Side-chain swaps in a nanobody designed against a spectrin beta chain

The surface under study is a largely helical patch toward the C-terminal end of a spectrin beta chain sequence from Rhabditida. It mixes hydrophobic and charged side chains and adjoins a loop from earlier in the chain. None of the binders described here has been made or assayed, so structures and outcomes alike are predictions.

Target sequence: MMRRWEDRWEYLQLTRSMRLGDTSDLFRFMIMVRDLLLWMNEVKREMTSQERPKDVSGVELLMNNHQSLKAEIDAREENFNACISLGRDLLNRKHYASSEIEKKLIKLTTERAEMMRRWEDRWEYLQLSEFLIIRNFERTTSQLTEWQ

Starting nanobody: DVQLVESGGGLVNPGGSLRLSCAASGRTFSEHAYGWFRQAPGKEREFVVAILRGGSTMDAVSLEGRFTISRDNAKNTVYLQINSLRPEDTAVYYCASGSFFQNVRRLILGGADYWGQGTLVTVSS

Numbering runs sequentially along each chain, without an antibody scheme. Swaps always refer to the binder, and target residues are identified as such. The starting nanobody, which the model cannot place reliably on the target, is the first lead.

(1) S56→H + M58→V, both in CDR2, is predicted to strengthen binding greatly. A definite pose emerges, with H56 against target D121, R122 and Y125, and V58 against target Y125 and L132. Histidine plausibly suits a partly charged, partly aromatic site, and valine a hydrophobic one, although their contributions cannot be separated. This variant becomes the current lead.

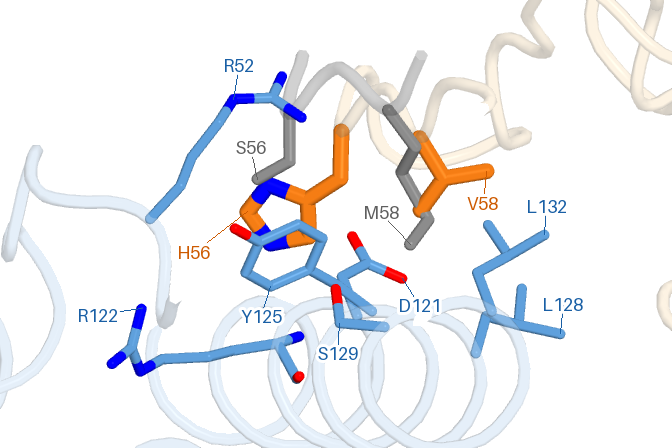
S56→H + M58→V near target D121, R122, Y125 and L132, with old side chains gray, new ones orange and target residues blue. In every panel, a dashed line is a polar contact in that particular model; some don't hold up in repeat predictions, and the text doesn't count them.

(2) With L52→Y + I108→L, computed binding goes down sharply. In the lead, L52 of CDR2 rests on target E124, Y125 and L128, and I108 of CDR3 on target L128 and L132. The variant has no reliable pose, so the damage cannot be traced, and both swaps are dropped.

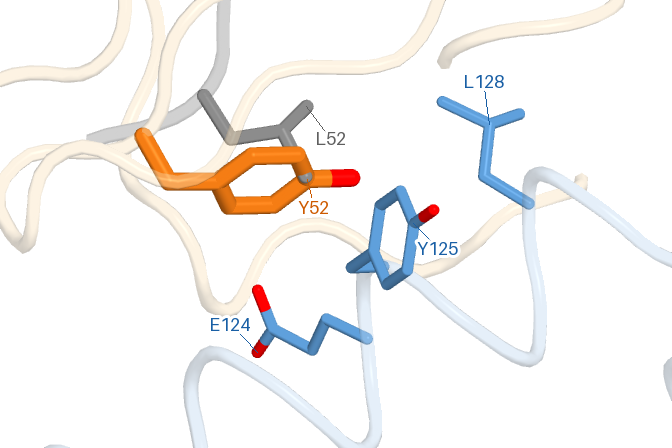
L52→Y beside target E124, Y125 and L128.

(3) H56→Q + I108→V is expected to hurt. Q56 keeps only target Y125 of histidine's partners, while V108 exchanges target L132 for F131. Binder L52 also loses target E124 and L128, and binder D59 loses its salt bridge to target R52. These losses may outweigh a few new contacts elsewhere, and the lead stands.

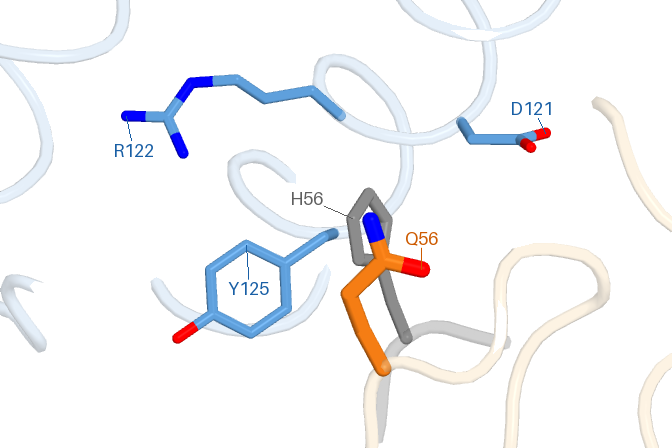
H56→Q beside target D121, R122 and Y125.

(4) G54→N makes the nanobody much less likely to bind, by the model. This CDR2 glycine only grazes target D121, yet with asparagine no dependable pose remains. So light a contact does not explain the loss, and glycine stays.

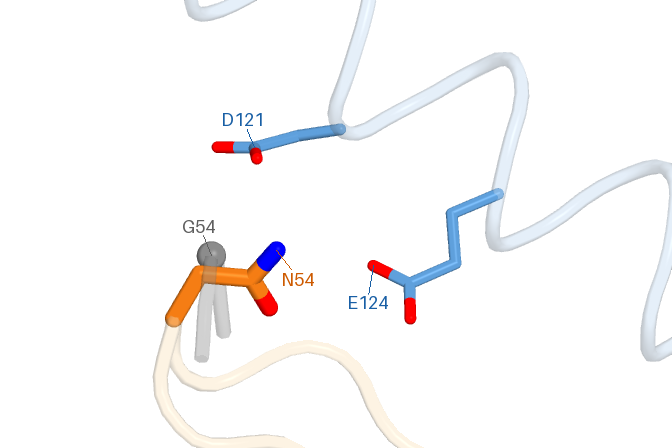
G54→N near target D121 and E124.

(5) L52→R + G54→T is predicted to weaken binding severely. Arginine might seem a match for target E124, but it puts a charge where leucine also covers target Y125 and L128. With the pose uncertain and the residue by target D121 changed too, neither swap can be blamed alone. Both are discarded.

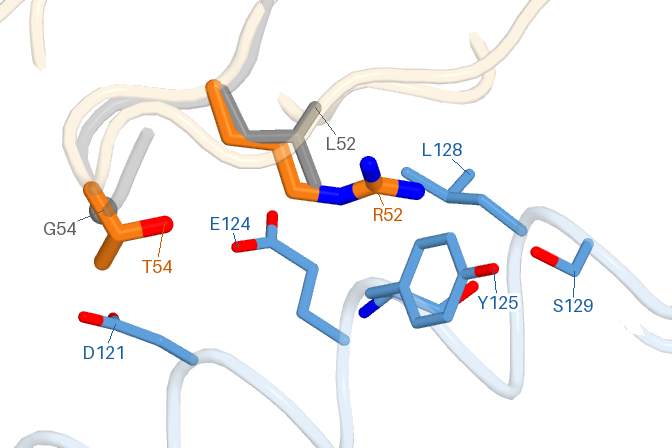
L52→R + G54→T near target D121, E124, Y125 and L128, with the variant laid onto the earlier design's pose.

(6) Computed binding falls steeply with V58→Y. Valine sits against target Y125 and L132, whereas the tyrosine variant cannot be placed with confidence. A large ring with a polar tip probably fits this hydrophobic site poorly, so valine is retained.

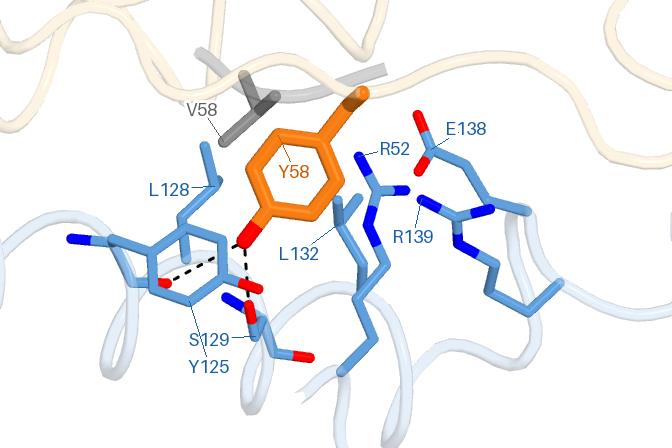
V58→Y among target Y125, L128 and L132.

(7) T57→W + L109→D is expected to help. In CDR2, W57 preserves the backbone hydrogen bond to target R52 and replaces threonine's other hydrogen bond with packing on that arginine. In CDR3, D109 gives up leucine's packing on target F131 and R135 for a salt bridge to R135. Aromatic rings and carboxylates are both good partners for arginine, so either may account for the gain. The current lead takes both swaps.

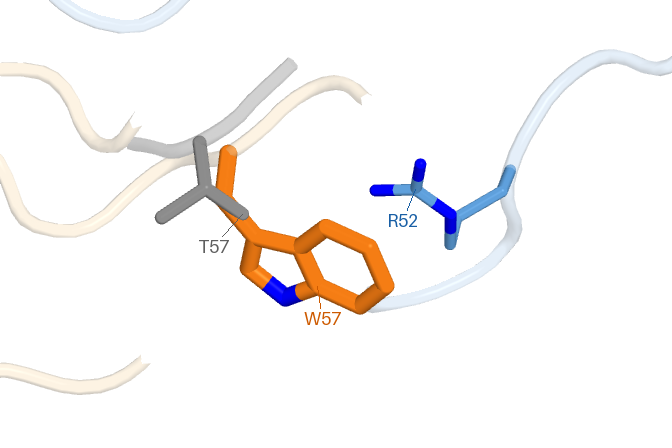
T57→W beside target R52.

(8) D59→W + I108→E leaves the design far less likely to bind, by the model. W59 packs on target R52 but forfeits the salt bridge. E108 leaves target L132 to touch F131 and pair with R135, which binder D109 already engages in the lead. The new contacts apparently fail to repay the lost charge pair and hydrophobic packing, and the variant is set aside.

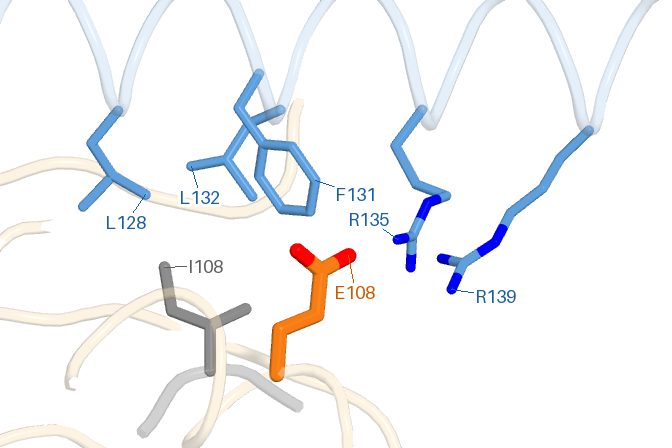
I108→E near target F131, L132 and R135.

(9) H56→F + I108→M leaves computed binding about level. F56 keeps target D121, R122 and Y125 and adds Q50, to which binder W57 gains a backbone hydrogen bond. M108 holds target L132 and adds F131. A ring at 56 and a hydrophobic chain at 108 seem to preserve the existing roles, but the extra contacts bring no advantage and the lead is unchanged.

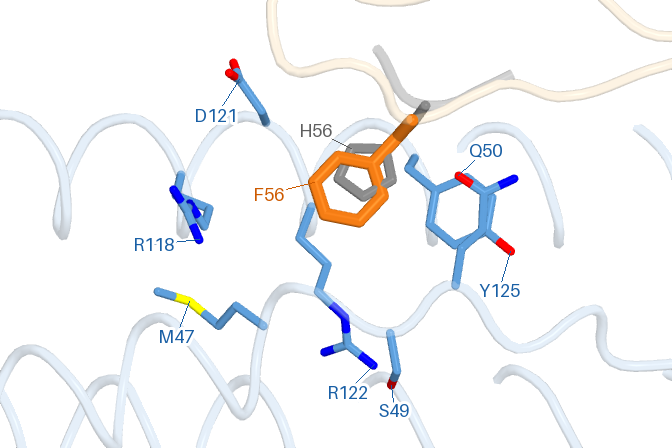
H56→F among target Q50, D121, R122 and Y125.

(10) L52→N + G54→Y is predicted to make little difference. N52 merely brushes target D121 and Y125, surrendering leucine's packing, while Y54 lies against target R117, R118 and D121. Binder H56 trades packing on target D121 for hydrogen bonds to target R122 and the M47 backbone. Gains and losses may cancel, and neither swap is adopted.

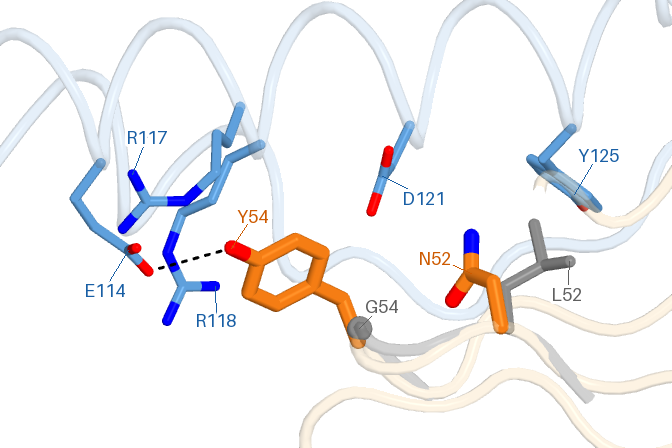
L52→N + G54→Y near target R117, R118, D121 and Y125, with the old binder laid onto the new pose.

(11) V58→Q is expected to hurt badly. Valine in the current lead contacts target Y125, L128 and L132. Glutamine keeps the leucines but loses Y125, and it hydrogen-bonds to target R52 while the backbone bond from binder W57 to that residue disappears. A polar amide appears to be a poor substitute on this hydrophobic patch, so valine remains.

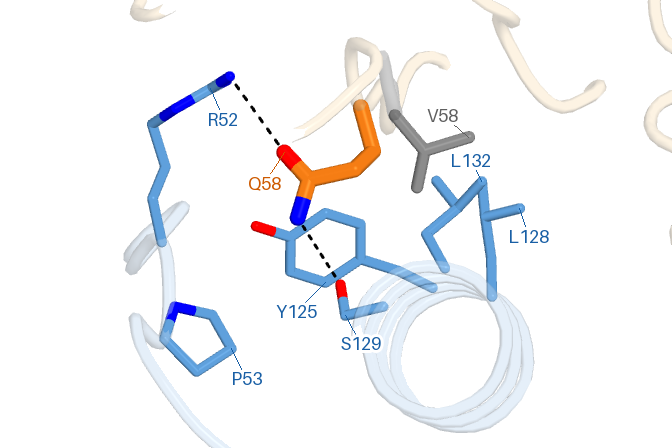
V58→Q among target R52, Y125, L128 and L132.

(12) Under W57→E + R105→Y, computed binding goes down. Although opposite in charge to target R52, E57 loses both the packing and the backbone bond there and only skims target Y125. In CDR3, Y105 keeps arginine's contact with target F131 and adds L128. Losing the hold on R52 is the likelier cause, though it is not isolated, and the lead stands.

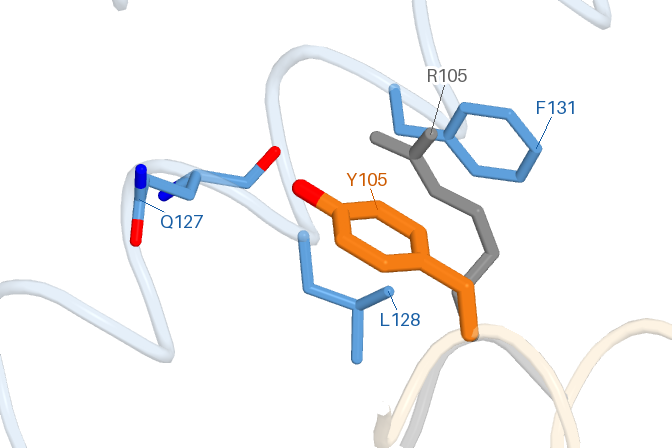
R105→Y beside target L128 and F131.

(13) G54→S is predicted to strengthen binding. Serine packs on target D121, which glycine hardly reached. Its small side chain may fill a gap without disturbing the loop, although size alone cannot explain this position: asparagine was very costly, while tyrosine was tolerated alongside L52→N. S54 joins the current lead.

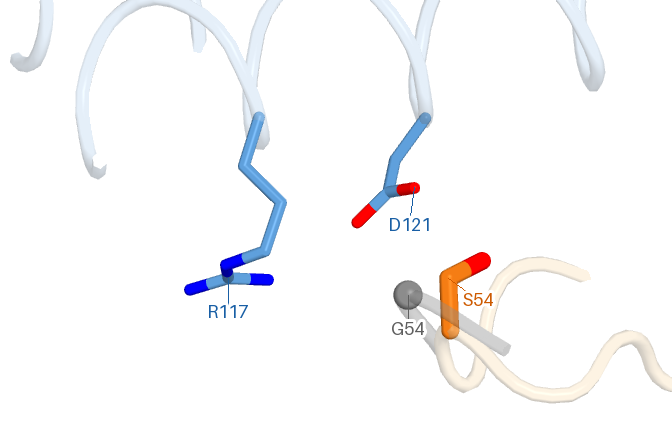
G54→S near target R117 and D121.

(14) H56→F + V58→I is less likely to bind, by the model. F56 again adds target Q50, and I58 touches the same residues as valine. Binder W57, however, moves its packing and backbone bond from target R52 to Q50, while binder D59 gains packing on R52. The larger pair may shift the loop unfavorably, and it is not kept.

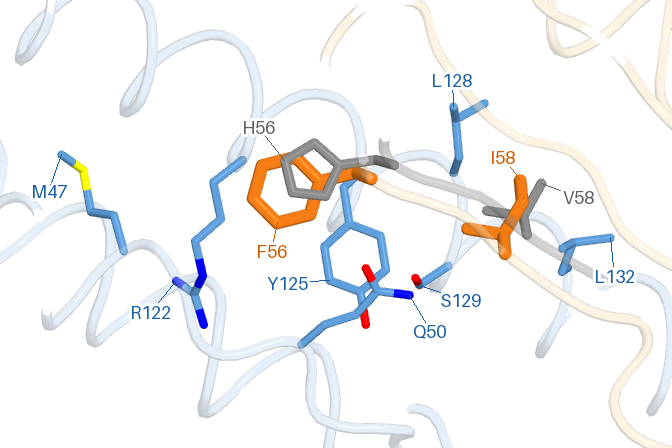
H56→F + V58→I near target Q50, R122, Y125, L128 and L132.

(15) I108→L on its own is expected to hurt. Leucine retains target L132 and adds F131, so lost contacts are not the explanation. The different branching may matter, and isoleucine stays.

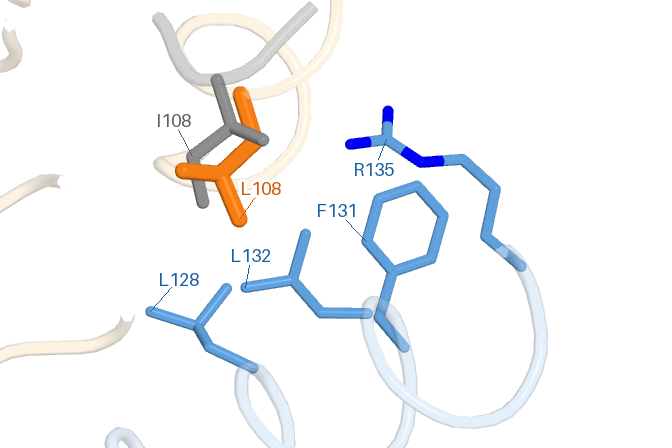
I108→L beside target F131 and L132.

(16) With S99→G + I108→L, computed binding is essentially unchanged. Position 99 in CDR3 has no persistent target contact as either residue, while L108 now reaches target L128 as well as F131 and L132. Glycine may offset leucine's cost indirectly by letting the loop adjust, but the lead is not displaced.

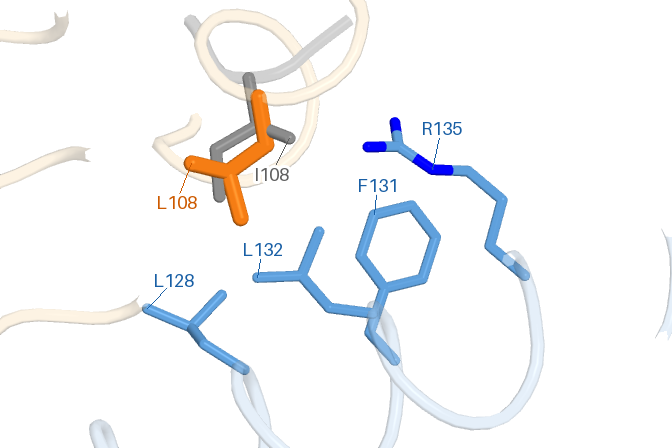
I108→L among target L128, F131 and L132.

(17) G98→I + I108→L is expected neither to help nor to hurt. Neither glycine nor isoleucine at 98 steadily touches the target, and L108 again contacts target L128, F131 and L132. The cost of leucine thus seems to depend on the rest of CDR3. Neither swap is carried forward.

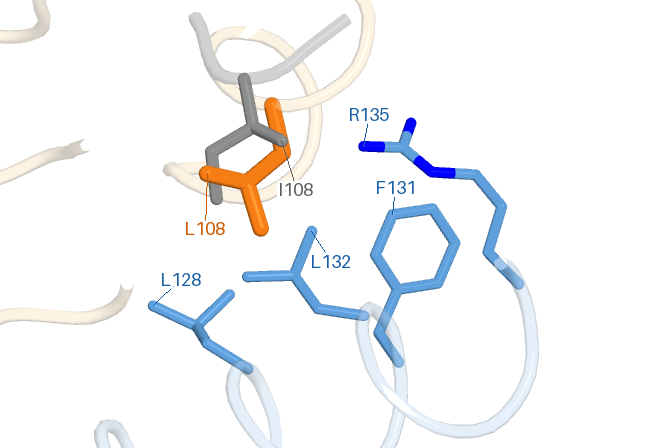
I108→L with target L128, F131 and L132.

The best design overall is variant 13, carrying G54→S + S56→H + T57→W + M58→V + L109→D. It is predicted to bind far better than the start, although its modelled interface is only moderately confident.

Final nanobody: DVQLVESGGGLVNPGGSLRLSCAASGRTFSEHAYGWFRQAPGKEREFVVAILRSGHWVDAVSLEGRFTISRDNAKNTVYLQINSLRPEDTAVYYCASGSFFQNVRRLIDGGADYWGQGTLVTVSS

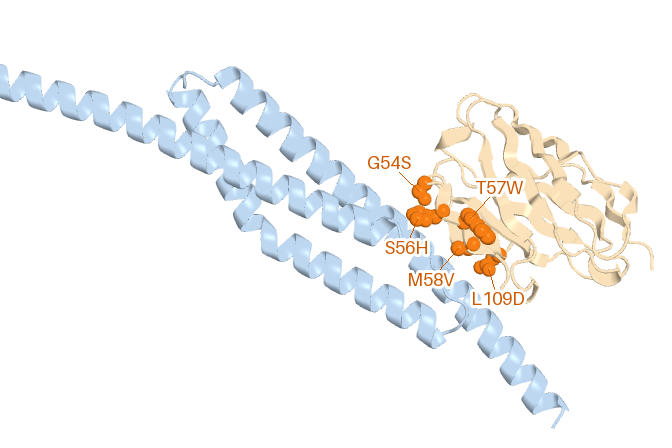
The final complex, with the target pale blue, the binder pale orange and side chains that differ from the start as orange spheres.

The predictions favor a binder that covers the hydrophobic stripe of target Y125, L128, F131 and L132. Binder L52, V58 and I108 supply aliphatic packing there, supported by F47, V104 and R105, while framework V61 rests on target I133 and N136. Toward target D121 and R122, the model prefers serine at 54 and a ring at 56, with phenylalanine offering no evident gain over histidine. The flanking arginines are best served by tryptophan at 57 and aspartate at 59 for target R52, and aspartate at 109 for target R135, though these were changed only in combinations.

The clearest swaps to avoid are tyrosine or glutamine at 58, asparagine at 54 and, less severely, leucine at 108 on its own. Paired swaps also caution against arginine or tyrosine at 52 and glutamate at 57 or 108. Added contacts alone do not reliably raise computed binding, and the predictions favor keeping the compact hydrophobic center and the hold on both arginines intact.